Biochemist: The target is dihydrolipoamide dehydrogenase: LKWNYLPGIICVEGINGGHVHIDYNCVPSVIYTHPEVGWVGKSEEDLKKEGVAYKVGKFPFLANSRAKTNNDSEGFCKVLSDKTTDRILGTHIIGPSAGELINEAVLAQEYGASAEDVARVCHAHPTCAEALREANMMAYLGKTINF

The starting minibinder, 94 residues long, is: GPDLRIRPALSIYGGRLIVTIIVRDLDTGEINVFTVARPVSGDEDSFNDVIDEILDDIEDFLEDIGISDDVIDAVLEVLEKLMKKMRDYYIKLH

Co-folded model of the target and the binder:
Amino acid sequence: LKWNYLPGIICVEGINGGHVHIDYNCVPSVIYTHPEVGWVGKSEEDLKKEGVAYKVGKFPFLANSRAKTNNDSEGFCKVLSDKTTDRILGTHIIGPSAGELINEAVLAQEYGASAEDVARVCHAHPTCAEALREANMMAYLGKTINF
Amino acid sequence: GPDLRIRPALSIYGGRLIVTIIVRDLDTGEINVFTVARPVSGDEDSFNDVIDEILDDIEDFLEDIGISDDVIDAVLEVLEKLMKKMRDYYIKLH
Repeated sequence: LKWNYLPGIICVEGINGGHVHIDYNCVPSVIYTHPEVGWVGKSEEDLKKEGVAYKVGKFPFLANSRAKTNNDSEGFCKVLSDKTTDRILGTHIIGPSAGELINEAVLAQEYGASAEDVARVCHAHPTCAEALREANMMAYLGKTINF
Repeated sequence: GPDLRIRPALSIYGGRLIVTIIVRDLDTGEINVFTVARPVSGDEDSFNDVIDEILDDIEDFLEDIGISDDVIDAVLEVLEKLMKKMRDYYIKLH
């Protein structure tokens, strides 16, 4: 059977004629170290190999009020969005509560959100999640990286 | 054949590589969930052995719930790629 590699979705027609939907761009990965590391979707290396034009937004936890107050401000949020559509292609978080924060990114990506969509959502203050919002805003407003 | 939605999640916690896989039959609403956890280290060869063991565990689960071989192969290919990215990152941290 021939695989169909549409954006992050694998459709396989099985022996019984059914369809299988696997969206590996929406699979979270978390390493529970200090700082925590979480990611979902494509890396910059992936996008470069695929020839996809993208934008980058990056925001350090050092600039986040909650992380500073908790004295736990190592790391950053990084969001990659499509140059043309602004659709979120991947999210990478190193820092406080990355394992919790990545689930917002997973939800956004599952529903096809743009970086602007996340950036416009109210985020409670002060929270580490504001860093993710800021990274999405920077991707929305950021420069395009072409290959 | 059924329409299936398959959603894995991966973590390394307490020195263990943990994979959860949720299989939802979109026609019936039936949900099958499997979690496997195996210890890993910063040694690449040892980590690769754990990846292979986890793939075997998941293959058994998918077979047990009646998933076809073609679908199983597709799922295992995706999971292997994801676990290898996890391995590479984990080794860099150690």

Where do they meet?

Structural biologist: The binder's first strand pairs with the backbone of target H19, H21, P28, V30 and Y32. Its second helix covers a largely hydrophobic surface including target V20, I22, Y24, V27, I31 and W39. All structures and outcomes here are computed predictions, not measurements.

Biochemist: What does the binder edit L93F do?

Structural biologist: L93, ending the second helix, touches target I31 and T33. Predicted binding is essentially unchanged. Phenylalanine only grazes target I94, so leucine's contacts seem dispensable.

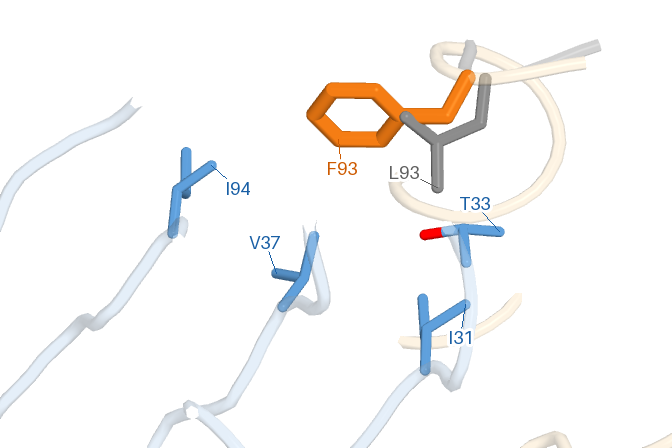
L93F near target I31, T33 and I94, with the old side chain gray, the new orange and target residues blue. Throughout, dashed lines are the polar contacts of just the one model drawn; the text follows the consensus of the predictions, so the two can differ.

Biochemist: And I6Y, in the first strand?

Structural biologist: I6 rests against target V20 and I22 and pairs with H21's backbone. The modelled interaction gets much weaker. No reliable pose emerges; the ring may be too bulky for this spot.

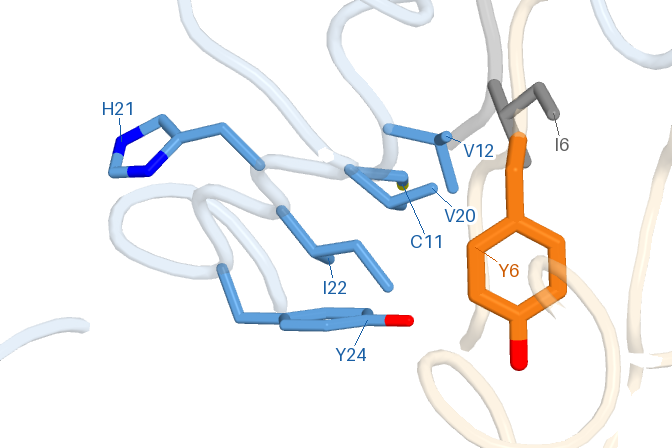
I6Y beside target V20, H21 and I22.

Biochemist: What about K85H?

Structural biologist: K85, on the second helix, forms a salt bridge with target D46. Predicted binding holds steady. Histidine hydrogen-bonds to target Y24 instead, and nearby helix packing grows, perhaps offsetting the lost bridge.

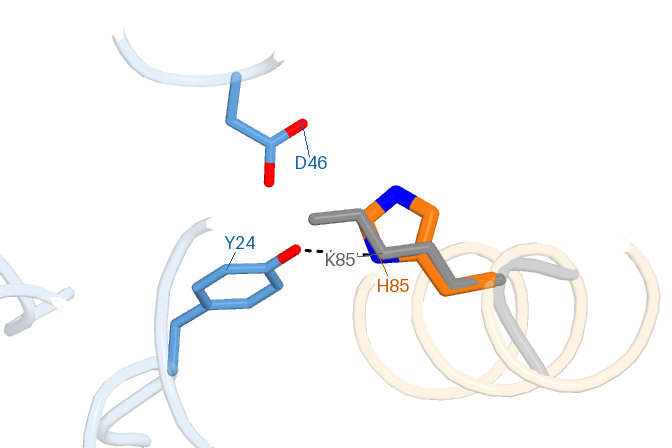
K85H with target Y24 and D46.

Biochemist: Does E77K, on the same helix, matter?

Structural biologist: E77 has no lasting target contact. The modelled interaction stays about level. Lysine finds no partner either, which probably explains why the charge reversal is tolerated.

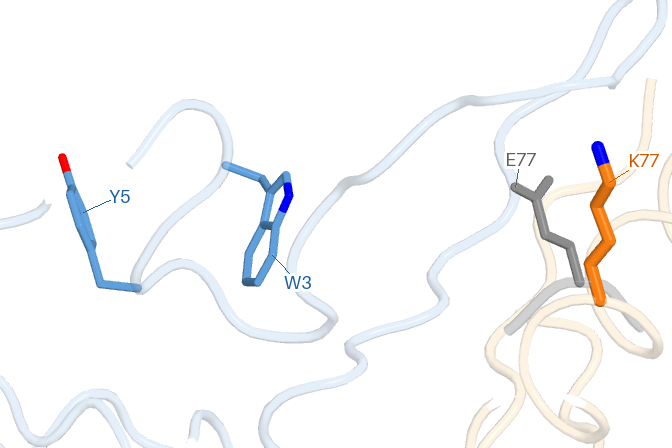
E77K with target W3 and Y5.

Biochemist: How does V71T fare?

Structural biologist: Helix residue V71 leans on target V20. Predicted binding hardly moves. Threonine keeps that contact, plausibly because it shares valine's branched shape.

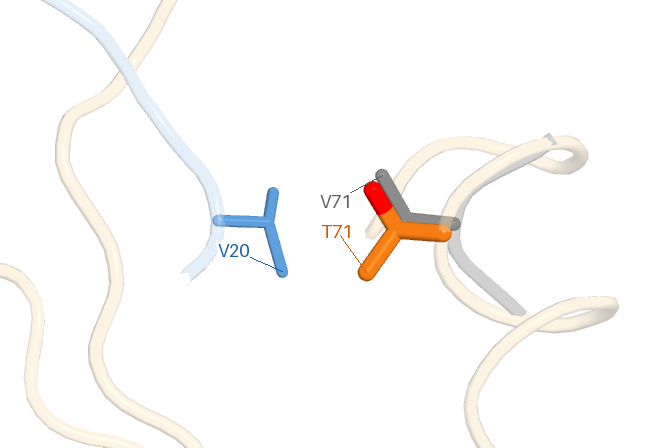
V71T beside target V20, with the old binder laid onto the new pose.

Biochemist: And S11D, back in the strand?

Structural biologist: S11 lies against target V30 and Y32. Predicted binding is reduced. Aspartate keeps those contacts, but binder R7 loses its hydrogen bond to target H21's backbone. A charge may be costly beside these largely nonpolar side chains.

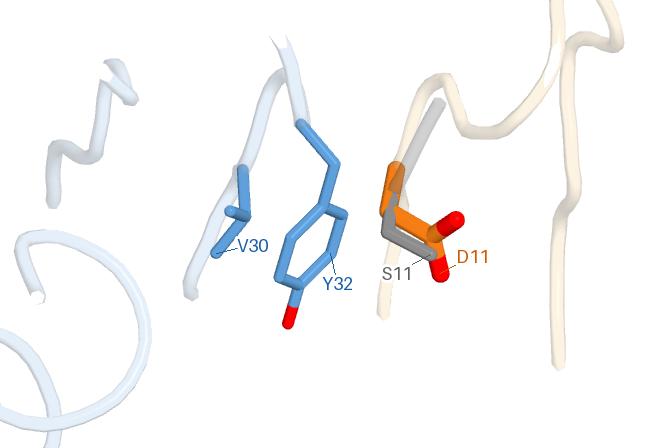
S11D with target V30 and Y32.

Biochemist: What happens with I6R?

Structural biologist: This again replaces the isoleucine against target V20 and I22. Predicted binding falls sharply. There is no trustworthy pose to inspect, but a long, charged side chain probably suits this hydrophobic patch poorly.

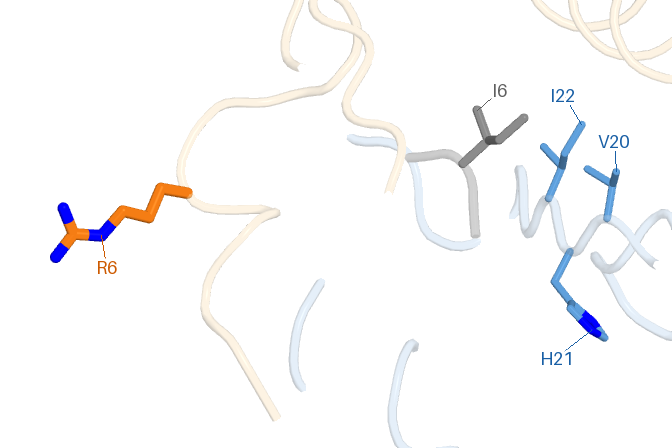
I6R laid onto the earlier pose, near target V20, H21 and I22.

Biochemist: And D3I?

Structural biologist: D3, at the strand's start, brushes target G18 and H19. The modelled interaction is about as strong as before. Isoleucine makes no steady contact, and the pose shifts. Binder L4 loses its pairing and packing, while binder A74 and K85 reach target V20 and W39 respectively, possibly compensating.

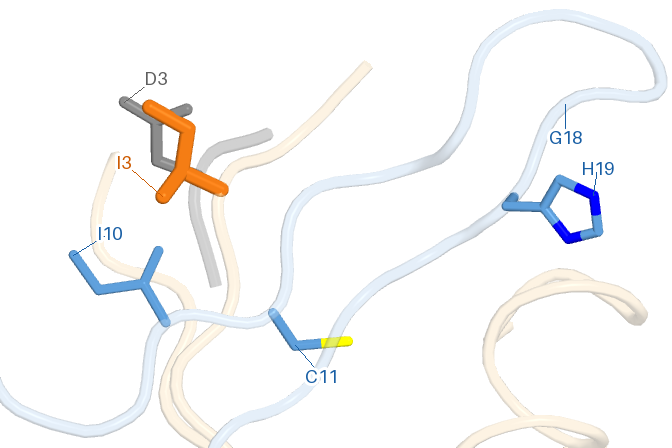
D3I near target G18 and H19.

Biochemist: What does the trial of L4Q+D70Y show?

Structural biologist: Strand residue L4 pairs with target H19 and H21 and touches V20; helix residue D70 has no steady partner. The modelled interaction gets weaker. In a shifted pose, glutamine disengages and tyrosine meets target V12. Losing leucine's grip may matter, but neither edit is tested alone.

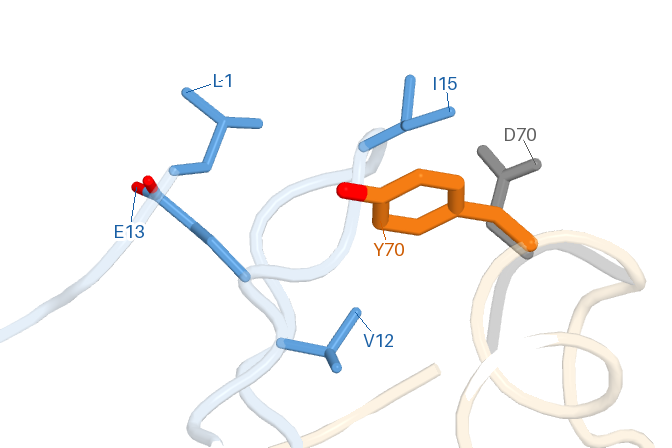
D70Y near target V12 and E13.

Biochemist: How about L10I?

Structural biologist: L10 makes backbone hydrogen bonds with target P28 and V30. Predicted binding drops. Those bonds survive, while binder Y89 loses target I31 and binder V78 gains target I22. These contacts don't clearly explain the result.

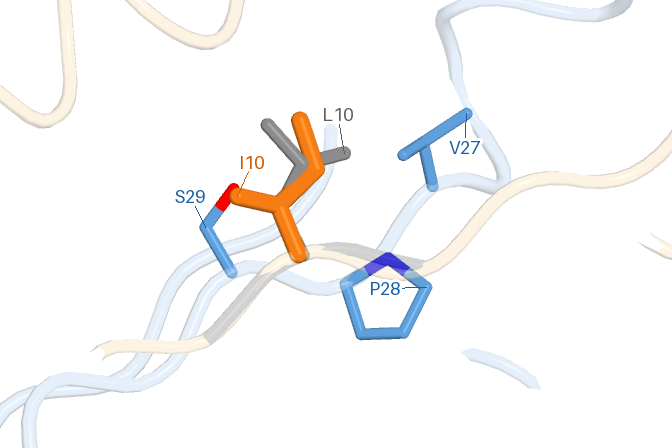
L10I beside target V27, P28 and S29.

Biochemist: And P8W+L10M?

Structural biologist: P8 touches target V27, just before L10's backbone pairing. Predicted binding is reduced. Tryptophan spreads across target I22, Y24 and V27, and methionine keeps the pairing, but binder L82 loses target V27. The large ring may crowd the helix, though either edit could be responsible.

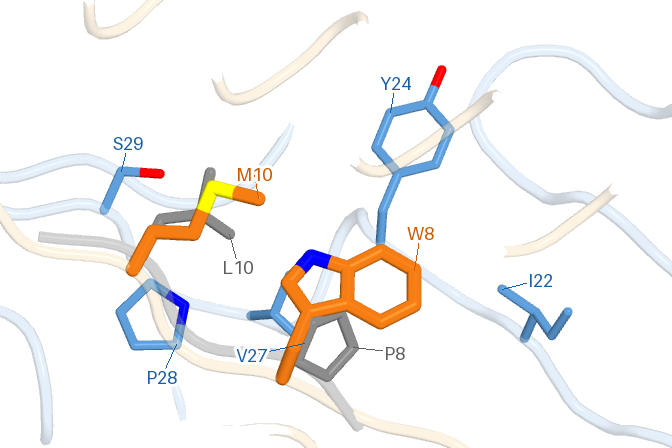
P8W+L10M with target I22, Y24, V27 and P28.

Biochemist: What comes of R5Y+I6L?

Structural biologist: R5 skims target H21 and E110, while I6 sits on target V20 and I22. The modelled interaction weakens. The pose shifts, leucine meets target C11, tyrosine grazes target W3, and hydrogen bonds to target H19 and H21 disappear. Isoleucine's shape may help align the strand, though R5Y could contribute.

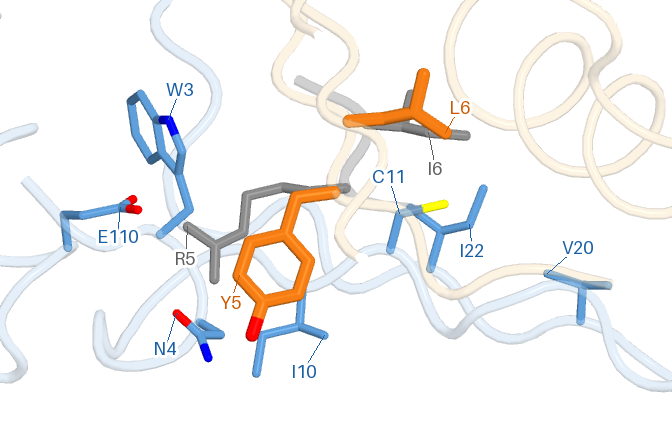
R5Y+I6L with target W3, C11, V20, I22 and E110.

Biochemist: And V78M+M86I, in the second helix?

Structural biologist: V78 touches target Y24, and M86 covers target S29, I31 and W39. The modelled interaction gets stronger, so this replaces the starting sequence as the working design. Binder M78 spans target I22 and Y24, binder I86 retains target I31 and W39, and binder L82 gains target Y24, although some strand packing is lost. The helix may fit the hydrophobic surface more closely, but the credit belongs to the pair.

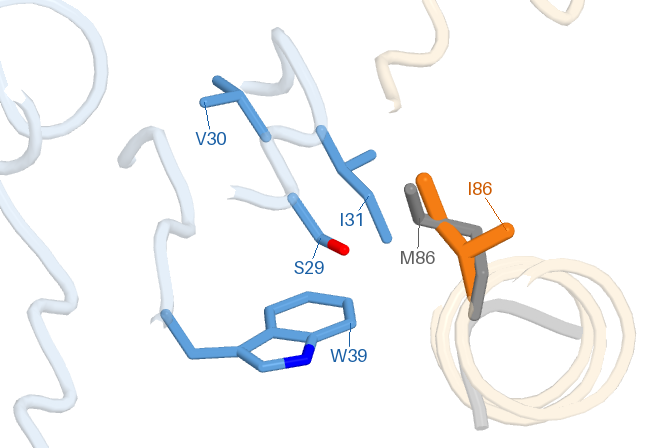
M86I beside target S29, I31 and W39.

Biochemist: What does L82A do to that design?

Structural biologist: L82 now contacts target Y24 and V27. Predicted binding is about the same. Alanine reaches neither, suggesting that this packing contributes little.

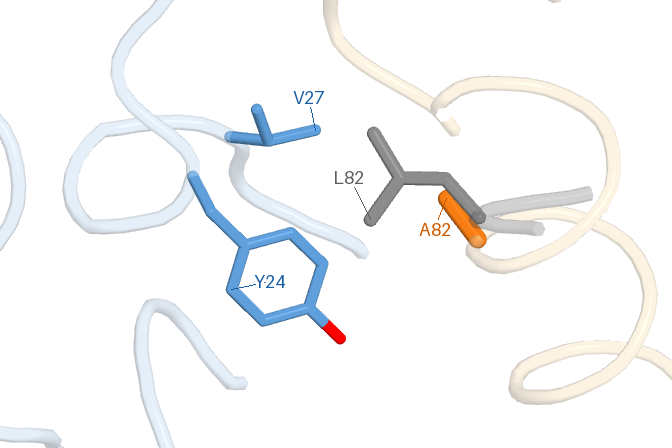
L82A with target Y24 and V27.

Biochemist: And Y89V, further along the helix?

Structural biologist: In the working design, Y89 rests on target W39. Predicted binding is improved, and the edit is carried forward. Valine contacts both I31 and W39 of the target, and binder I12 regains target I31. A compact hydrophobic side chain probably lets helix and strand settle together here.

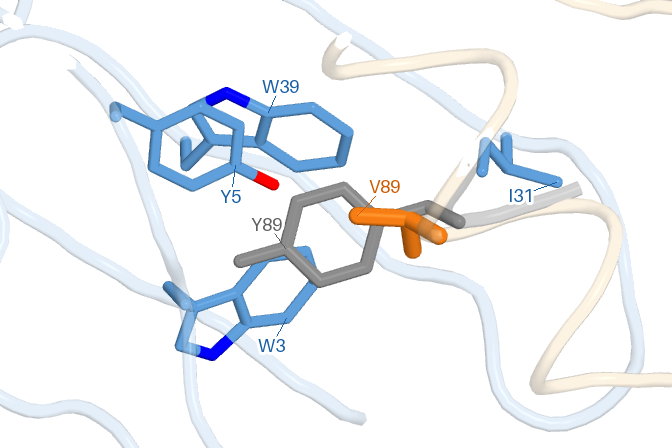
Y89V near target I31 and W39.

Biochemist: How does V50A+L82H compare?

Structural biologist: V50, in the first helix, has no steady target contact; L82 touches target Y24 and V27. The modelled interaction is little changed, so neither edit is kept. Alanine stays out of contact and histidine retains leucine's partners, again suggesting a tolerant position 82.

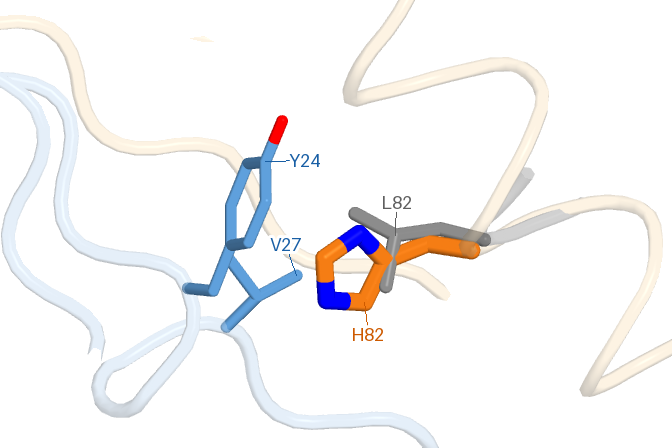
L82H beside target Y24 and V27.

Biochemist: What about D70N?

Structural biologist: D70 lacks a stable target partner. Predicted binding stays level. Asparagine only brushes target V12 and E13, probably too lightly to matter.

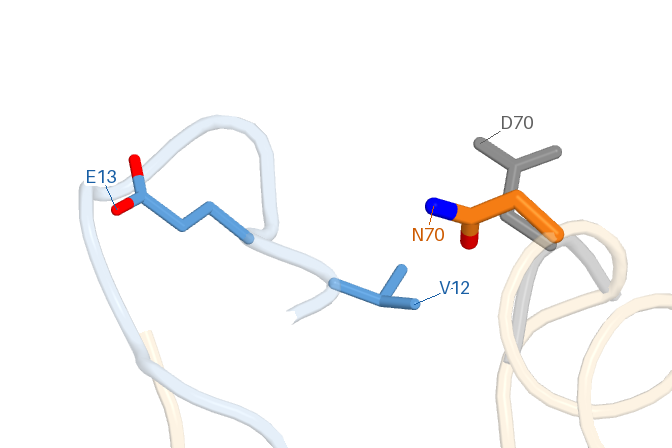
D70N with target V12 and E13.

Biochemist: And Y90V?

Structural biologist: Y90, late in the second helix, lies against target I31. The modelled interaction gets weaker. Valine scarcely reaches that residue, so this position seems to need a longer side chain.

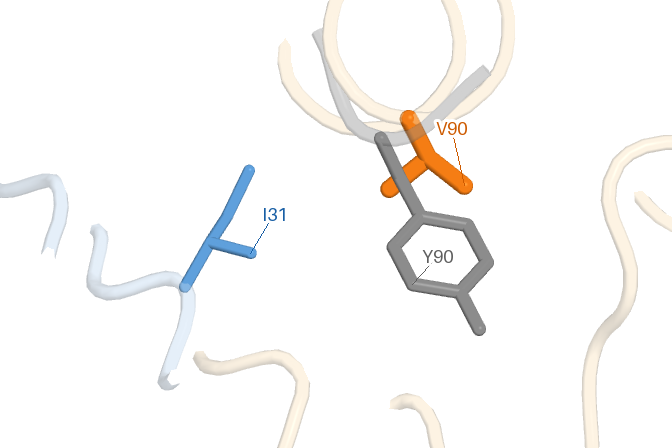
Y90V beside target I31.

Biochemist: Which design comes out best overall?

Structural biologist: The one carrying V78M+M86I+Y89V: GPDLRIRPALSIYGGRLIVTIIVRDLDTGEINVFTVARPVSGDEDSFNDVIDEILDDIEDFLEDIGISDDVIDAVLEMLEKLMKKIRDVYIKLH

Its predicted binding is greatly improved over the start, and its interface is modelled with confidence.

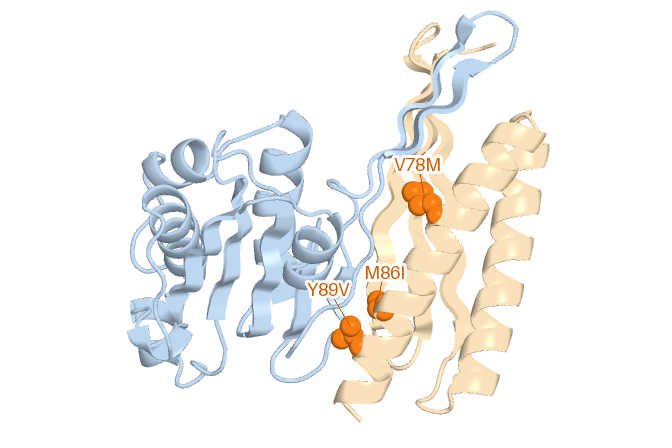
The final complex, with the target pale blue, the binder pale orange and the side chains from V78M+M86I+Y89V as orange spheres.

Biochemist: So what does this target want from a binder?

Structural biologist: The predictions favor a strand that pairs with the target's backbone through binder L4, I6, L10 and I12, with isoleucine at 6 against target V20. Binder R5 and R7 add salt bridges to target E110. On the helix, they favor hydrophobic side chains sized to their places: M78 across target I22 and Y24, compact I86 and V89 on target I31 and W39, and the larger Y90 reaching target I31. Binder positions 71, 77, 82, 85 and 93 tolerate the edits tried.

They argue against tyrosine or arginine at binder position 6, isoleucine at 10, aspartate at 11 and shortening 90 to valine. The combinations that alter binder L4, I6 or P8 also reduce predicted binding, so the favored approach is to preserve the paired strand and refine the helix's fit beside it.